Scientist: A loop tyrosine sits amid the hydrophobic side chains of this site on RemB, an extracellular matrix regulator from Caldalkalibacillus. The target sequence, possibly one domain of the protein, is: MYIHLGGDIVVQAKEIIAILEYSPNDLDLKSYPFIDQQEEAGSITWIAKDATKSIVVTEDHVYGSPISSLTLNRRALGDHSGY

The starting design, a 94-residue minibinder, is: SRVISPLGLSVRDGYLPVFLLIRYSSGEAARRGREIAYAFLSELLARLSRRTSRPVLLIARIEGSERDAEEIARTLRRIASKFPNVDVEIEREN

A model of the two together, with the target as the first chain:
């Protein structure tokens, strides 16, 4: 089953390790050494940079998604149709 | 499946919800992914704790066997315990 993360990005639900809430007004992700490391490695994709609402961690990559963590959680946990 | 409304939580007990889905699976890539998620969570909770006096409710759904899910639950509680205004609610599948 594939989960749409926004834009034209989809991932398989089984590859999702974690989905976390993100608020861009409360976080300066460039001040986080961990985020800096992921960006330098090319391991993070910001789907809609200024509108990011959630962080999605997969086995191979990290995504900044404009879709809320609640909505993505619902999709990943209980809705195999993908709405 | 269970849906928790931020409006409902704010009305009843004033909590600011943070939603987490986390999955246990074996293998180095999955372990590394969980460590990445824990690092993000720690940074998020630290920033929220500085910016609000409202209690934060970490609502975590954990997928995995009972033993594996308990390991993740212990880790999440340890992370949250660093912040005086964060409570944890663990939701198990089953």
């Amino acid at each position: 089953m594939y989960i749409h993360l926004g834009g034209d990005i989809v991932v398989q639900a089984k590859e999702i390790i974690a989905i976390l809430e993100y608020s861009p007004n409360d976080l300066d992700l460039k001040s986080y050494p961990f985020i800096d490391q992921q960006e330098e490695a090319g391991s993070i994709t910001w789907i809609a940079k200024d509108a990011t609402k959630s962080i999605v961690v997969t086995e191979d990559h990290v995504y900044g998604s404009p879709i809320s963590s609640l909505t993505l959680n619902r999709r990943a946990l209980g809705d195999h149709s993908g709405y | 499946s269970r849906v928790i409304s931020p409006l409902g939580l704010s009305v009843r007990d004033g909590y600011l919800p943070v939603f987490l889905l986390i999955r246990y699976s074996s293998g180095e890539a999955a372990r590394r992914g969980r460590e990445i998620a824990y690092a993000f969570l720690s940074e998020l909770l630290a920033r929220l704790s500085r910016r609000t006096s409202r209690p934060v409710l970490l609502i975590a759904r954990i997928e995995g066997s009972e033993r594996d899910a308990e390991e993740i639950a212990r880790t999440l509680r340890r992370i949250a315990s660093k912040f005086p205004n964060v409570d944890v609610e663990i939701e198990r599948e089953n």

Colleague: The structures and binding outcomes here are all computed predictions, not measurements. The binder's third strand pairs with the target strand at Ile17 and Ile19. Its first helix lies against target Tyr32 and Phe34, and its fourth strand meets target Leu77.

Scientist: What does R32K do to the binder's affinity for the target?

Colleague: Nothing meaningful; predicted affinity holds steady. Binder Arg32, in the first helix, only grazes target Glu59, and lysine finds no lasting contact, so there seems little to lose. The starting design stays.

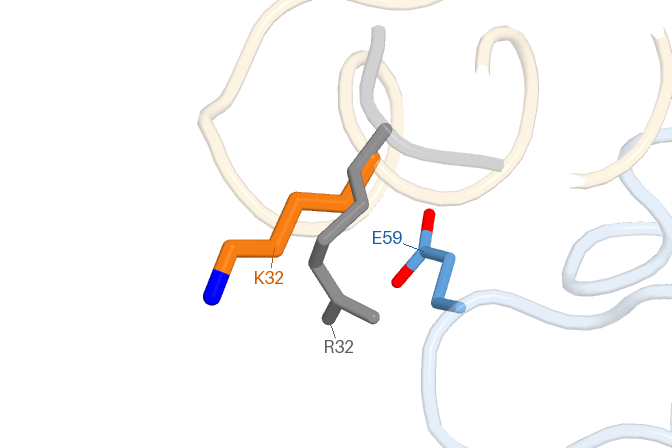
R32K beside target Glu59, with the old side chain gray, the new one orange and target residues blue. In every panel, a dashed line is a polar contact in that particular model; the discussion ignores those that don't recur across predictions.

Scientist: How is binding affected by G33R with A37S?

Colleague: It isn't, really, in the prediction. Both first-helix positions remain marginal: Arg33 brushes target Glu59, and Ser37 target Ile17. The pose shifts, however, and binder Phe19 replaces Leu21 as the backbone partner of target Ile19. Neither mutation is kept.

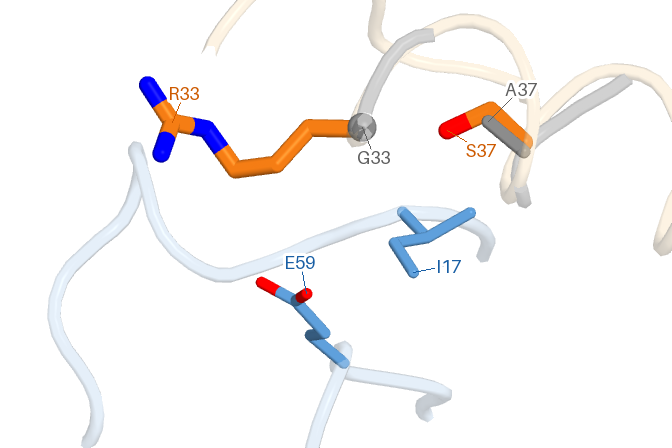
G33R and A37S with target Ile17 and Glu59, the old binder laid onto the new pose.

Scientist: With F40Y and E93S, does the binder become less sticky?

Colleague: No, it is predicted to be equally sticky. Binder Phe40, in the first helix, rests among target Phe34, Ile35, Ile55 and Val62. Tyrosine keeps the isoleucines, meets target Leu20 and Tyr32, and hydrogen-bonds to the Glu21 backbone, suggesting that either ring suits this hydrophobic patch. Ser93, in the binder's fifth strand, loses a faint contact with target Leu77. Neither is kept.

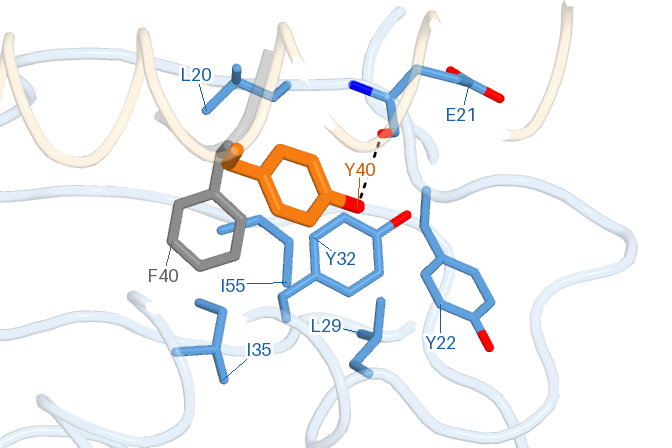
F40Y with target Leu20, Glu21, Tyr32, Ile35 and Ile55.

Scientist: What does L44H do to affinity?

Colleague: It raises predicted affinity. Leu44, in the binder's first helix, leans on target Leu27. Histidine instead lies against target Tyr22 and hydrogen-bonds to Tyr32, while binder Glu43 gains contact with target Phe34. A polar ring plausibly suits these tyrosines because it can both pack and hydrogen-bond. This becomes the best design so far.

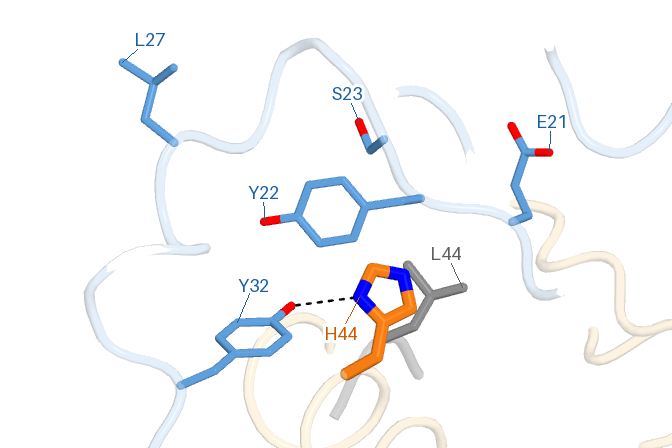
L44H with target Tyr22, Leu27 and Tyr32.

Scientist: How do F19W and A30Q affect binding?

Colleague: Hardly at all, as modelled. In the binder's third strand, Trp19 keeps phenylalanine's backbone hydrogen bond to target Glu21 but moves its packing to Leu70. Gln30, in the first helix, reaches further than alanine, meeting target Ile17 and hydrogen-bonding to Glu59. Binder Arg34 loses its hold on Ile17, perhaps offsetting that gain. Both mutations are dropped.

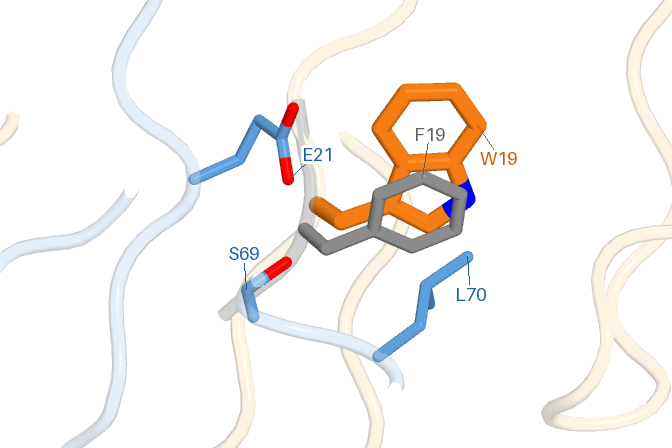
F19W with target Glu21, Ser69 and Leu70.

Scientist: Does A37H make the binder less sticky?

Colleague: Yes, far less in the prediction, and it is discarded. Binder Ala37, in the first helix, lightly touches target Ala18, Leu20 and Val57. A bulky polar ring probably fits poorly in that hydrophobic space, but the variant has no reliable pose to confirm this.

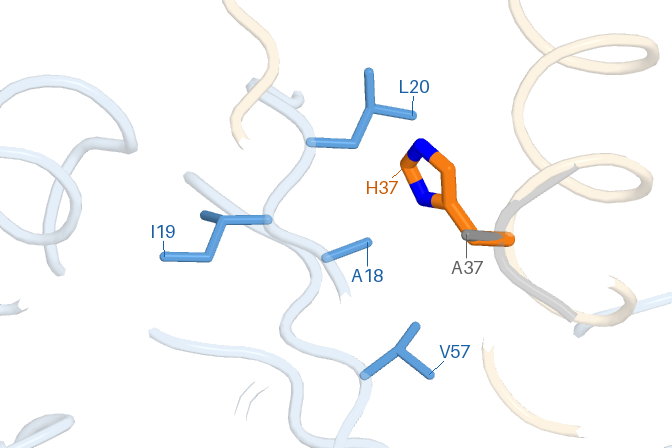
A37H with target Ala18, Ile19, Leu20 and Val57.

Scientist: What do I22M, L41E and E43L do to affinity?

Colleague: They lower predicted affinity sharply and are rejected. Beforehand, binder Ile22 sits on target Ala18, binder Leu41 grazes target Leu20, and binder Glu43 hydrogen-bonds to the backbone of target Phe34. The variant cannot be placed with confidence. A charge near Leu20 could be costly, but the trial isolates no cause.

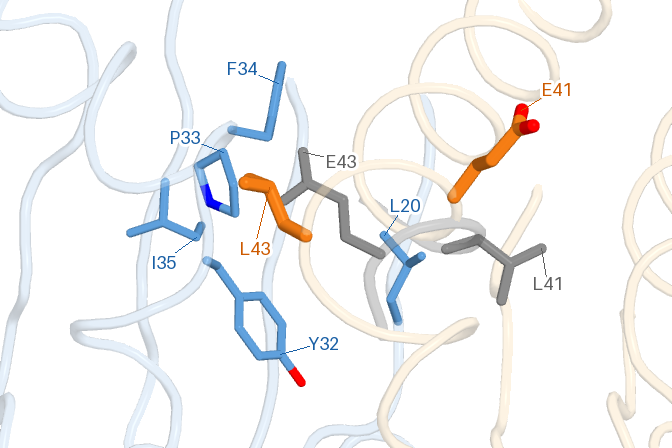
E43L and L41E with target Leu20, Tyr32 and Phe34, the variant laid onto the earlier pose.

Scientist: How is binding affected by A29R, A30Q and A37L?

Colleague: Negatively, by prediction, so none is kept. All three enlarge first-helix alanines. Arg29 adds a salt bridge to target Glu59, Gln30 hydrogen-bonds to Glu59 and the target Lys14 backbone, and Leu37 presses on target Ala18 and Leu20. Yet binder Ile22, Arg23 and Arg34 lose contacts along target Ile16 to Ala18, so the added bulk may disturb the neighboring fit.

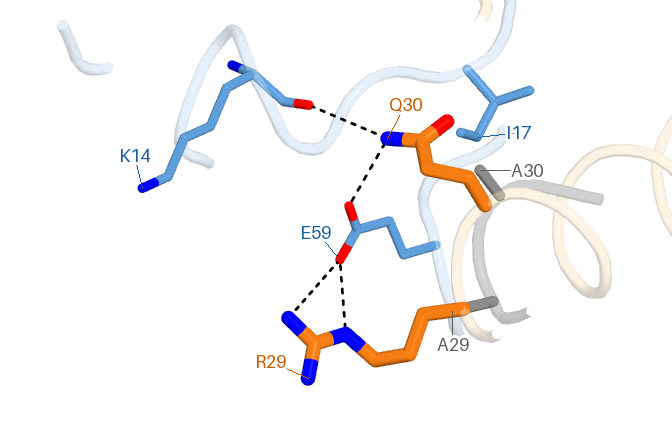
A30Q and A29R with target Lys14, Ile17 and Glu59.

Scientist: With S26P and R47V, is the binder less sticky?

Colleague: No, it is predicted to be stickier. Binder Arg47, in the first helix, lies against target Asp28 and Tyr32 and hydrogen-bonds to Ser31; valine retains just Tyr32. Loop position 26 makes no lasting contact either way, and binder Phe19 gains target Leu70. The contacts don't readily explain the improvement, though proline may stiffen the loop. Both mutations join L44H in the best design so far.

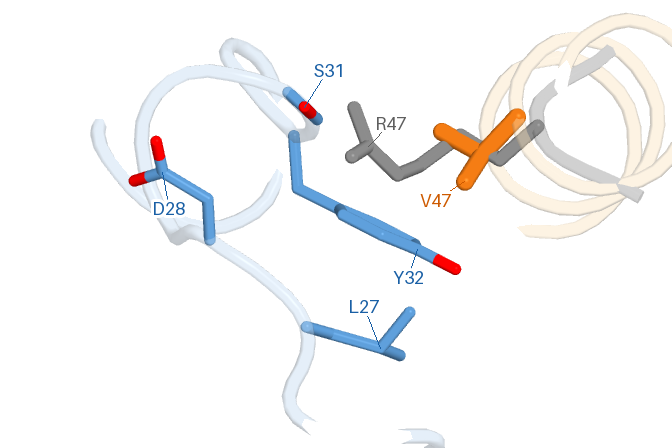
R47V with target Asp28, Ser31 and Tyr32.

Scientist: What do F19P, E63I and A80V do to affinity?

Colleague: They raise computed affinity, and all are carried forward. Binder Pro19 still touches target Glu21 but loses the backbone hydrogen bond. In the fourth strand, Ile63 settles against target Leu77, which glutamate only skimmed, and binder Leu21 joins it. Val80, in the second helix, stays off the target. Hydrophobic cover for Leu77 is a plausible benefit, though the credit belongs to the set.

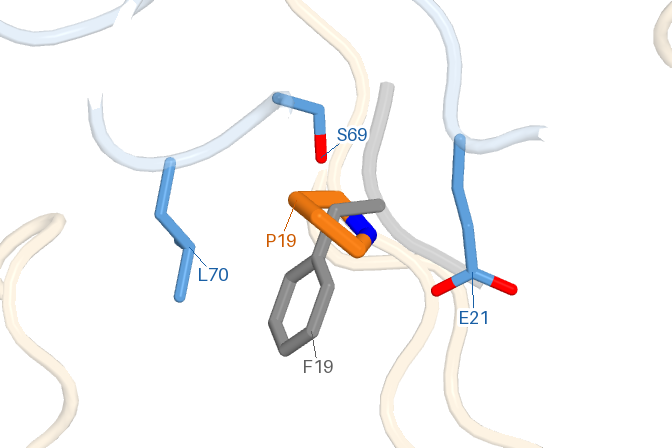
F19P with target Glu21, Ser69 and Leu70.

Scientist: How is binding affected by S5D and R92L?

Colleague: Predicted binding barely moves. These positions, in the binder's first and fifth strands, have no stable target contact before or after, which probably explains it. Neither is adopted.

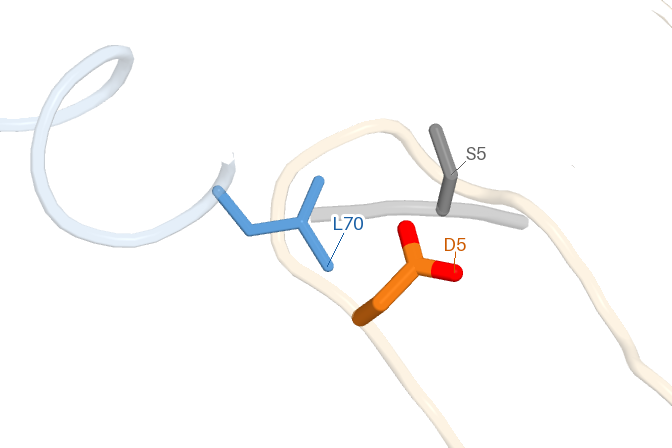
S5D with target Leu70, the old binder laid onto the new pose.

Scientist: Do A30E, F40Q and E43K leave the binder less sticky?

Colleague: Yes, as modelled, and they are dropped. Binder Phe40 spans target Leu20, Tyr22, Tyr32, Ile35 and Ile55, whereas glutamine keeps only Leu20. Binder Glu30 brings a like charge near target Glu59, and Lys43 gives up target Pro33 and Phe34. Lost aromatic packing and charge repulsion could both contribute.

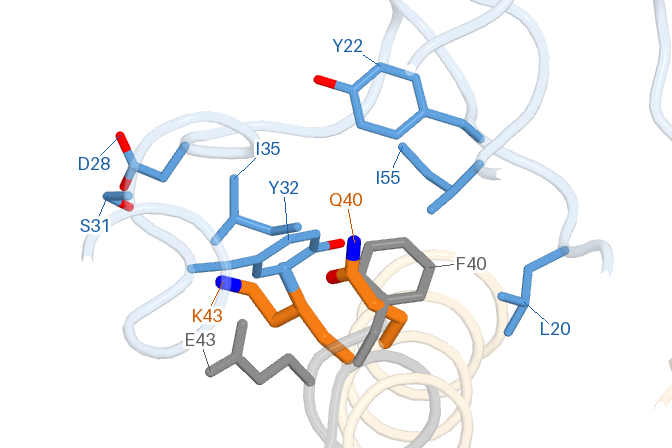
F40Q and E43K with target Leu20, Tyr22, Tyr32, Ile35 and Ile55.

Scientist: What do S25D, A30S and R50N do to affinity?

Colleague: They lower expected affinity and are not kept. Asp25, in a binder loop, puts negative charge near target Glu59, while Ser30 remains a marginal contact. In the first helix, Asn50 loses arginine's hydrogen bond to target Ser31, and neighboring Arg51 loses its salt bridge to target Asp28. Repulsion, shorter reach or both may be responsible.

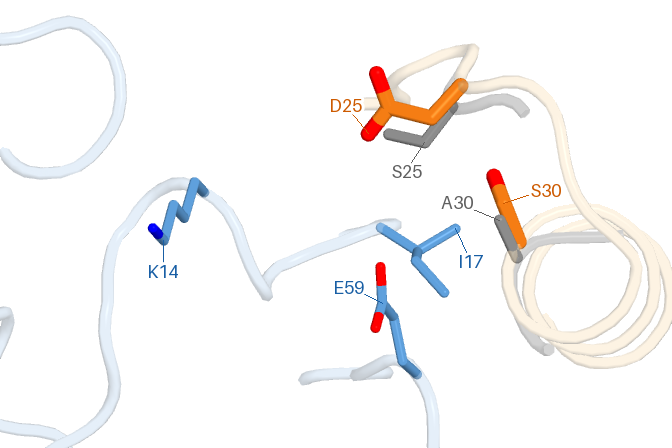
S25D and A30S with target Lys14, Ile17 and Glu59.

Scientist: How do P17D, P19R and H44R affect binding?

Colleague: Negatively, in the prediction, so all are set aside. Binder position 17 skims target Glu21 either way, while Arg19 restores backbone pairing with it. Binder Arg44 trades histidine's hydrogen bonds to target Glu21 and Tyr32 for a bond to the Glu21 backbone, packing against Leu20 and Tyr22, and a salt bridge with Asp26. Binder Arg23 and Arg50 also lose hydrogen bonds, and the losses may outweigh the gains.

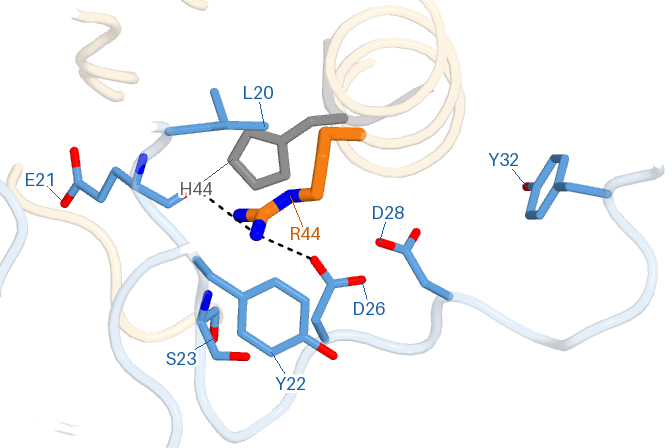
H44R with target Leu20, Glu21, Tyr22, Asp26 and Tyr32.

Scientist: With E43K alone, does the binder become less sticky?

Colleague: No, it is about equally sticky by prediction, and Glu43 stays. Lysine keeps target Tyr32 and exchanges Pro33 and Phe34 for Leu29 and Ile35. Charge seems unimportant here, which points toward F40Q or A30E in the earlier trial containing E43K.

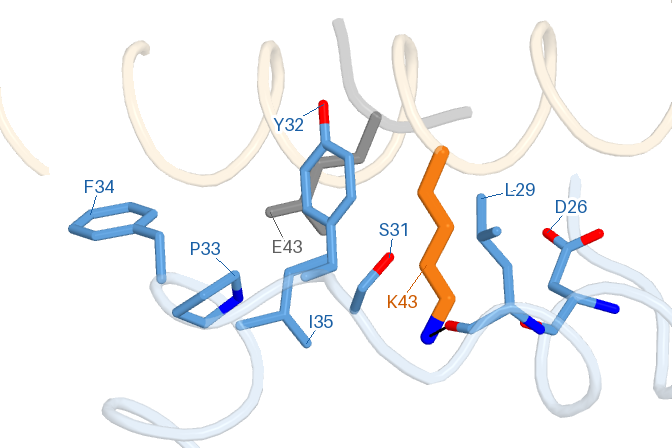
E43K with target Leu29, Tyr32, Pro33, Phe34 and Ile35.

Scientist: What do R61D and K82R do to affinity?

Colleague: Nothing meaningful is predicted, and neither is kept. Position 61, in the binder's fourth strand, touches target Leu77 with either charge, as seems reasonable for an uncharged partner. Position 82, in the second helix, stays clear of the target.

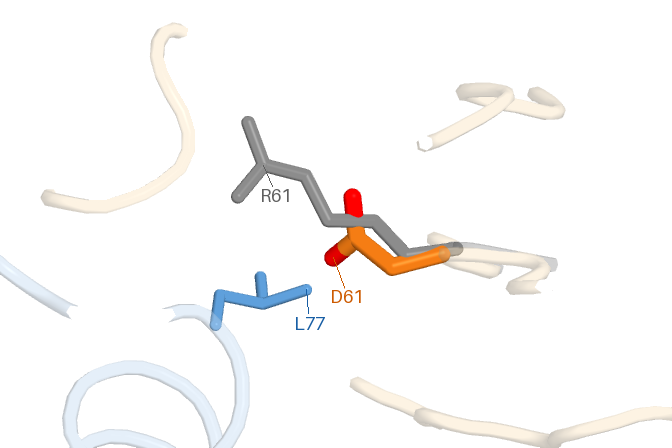
R61D with target Leu77.

Scientist: How is binding affected by R34K?

Colleague: Negatively, as computed, so arginine stays. Binder Arg34, in the first helix, lies against target Ile17, which lysine scarcely reaches. Binder Arg23, Arg50 and Arg51 also lose polar contacts. Since the charge is unchanged, arginine's length and flat end probably matter.

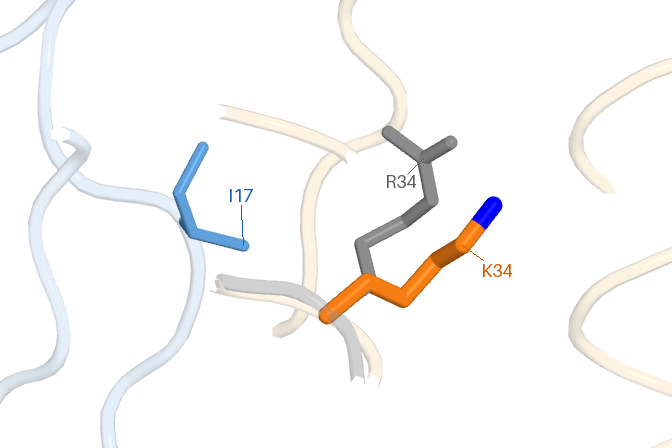
R34K with target Ile17.

Scientist: Is the binder less sticky with P6L and R34A?

Colleague: Yes, according to the prediction, and both are dropped. Leu6, in a binder loop, gains packing against target Leu70, where proline only brushed Arg74. But binder Ala34 hardly meets target Ile17. That echoes R34K and suggests the missing arginine is the cost.

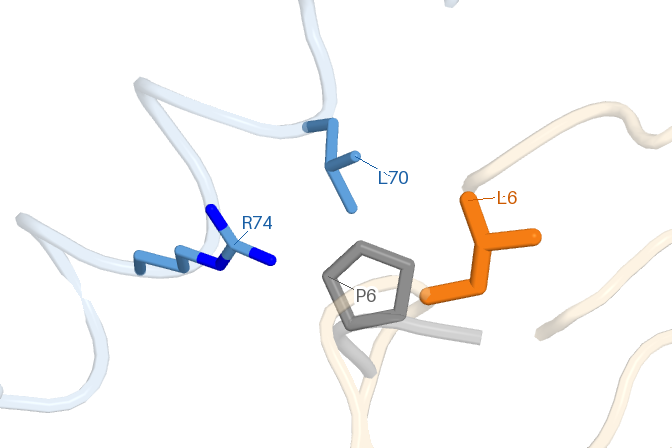
P6L with target Leu70 and Arg74.

Scientist: What do I22L, L41Y and V47L do to affinity?

Colleague: They lower predicted affinity greatly, and none is kept. Binder Leu22 retains target Ala18, Tyr41 presses more closely on target Leu20, and Leu47 moves from target Asp28 and Tyr32 to Leu29. Binder Leu20, Phe40 and Glu43 each lose some packing. Extra bulk may unseat them, though no single mutation can be blamed.

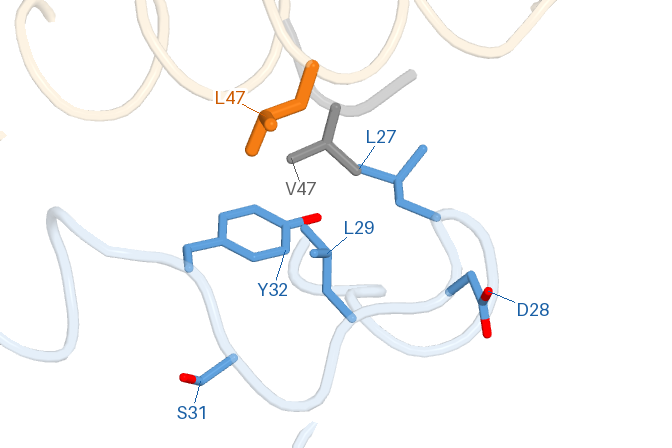
V47L with target Asp28, Leu29 and Tyr32.

Scientist: Which design is best overall?

Colleague: The one carrying F19P, S26P, L44H, R47V, E63I and A80V. It is predicted to bind far better than the start, with a confidently modelled interface. Its sequence is: SRVISPLGLSVRDGYLPVPLLIRYSPGEAARRGREIAYAFLSEHLAVLSRRTSRPVLLIARIIGSERDAEEIARTLRRIVSKFPNVDVEIEREN

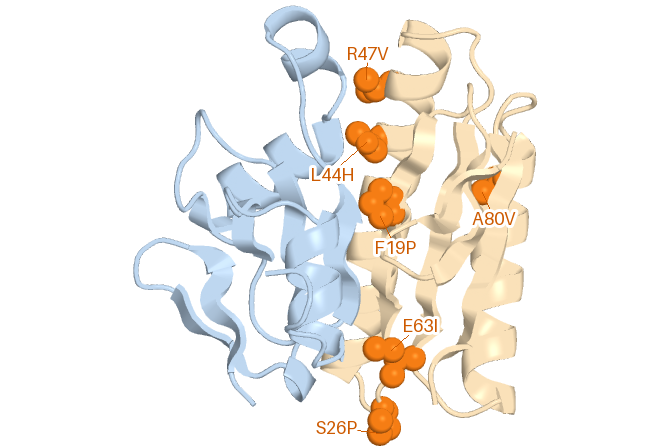
The final complex, target pale blue and binder pale orange, with side chains that differ from the start as orange spheres.

Scientist: So what does this target want from a binder?

Colleague: The predictions favor a strand that pairs with target Ile17 and Ile19 through binder Arg23 and Leu21, with Leu20 and Ile22 packing alongside. On the binder's first helix, they favor an aromatic ring at 40 for the hydrophobic patch, histidine at 44 for target Tyr32, and arginine at 34 for target Ile17. Valine at 47, isoleucine at 63 against target Leu77, and prolines at 19 and 26 are supported only in combinations. Binder Arg50 and Arg51 supply polar contacts to target Ser31 and Asp28, while positions 43 and 61 tolerate either charge.

The predictions also favor keeping binder position 37 small. Less certainly, because these mutations come in groups, they favor avoiding acidic residues at 25 and 30 near target Glu59, and leaving binder Ile22 and Leu41 as they are.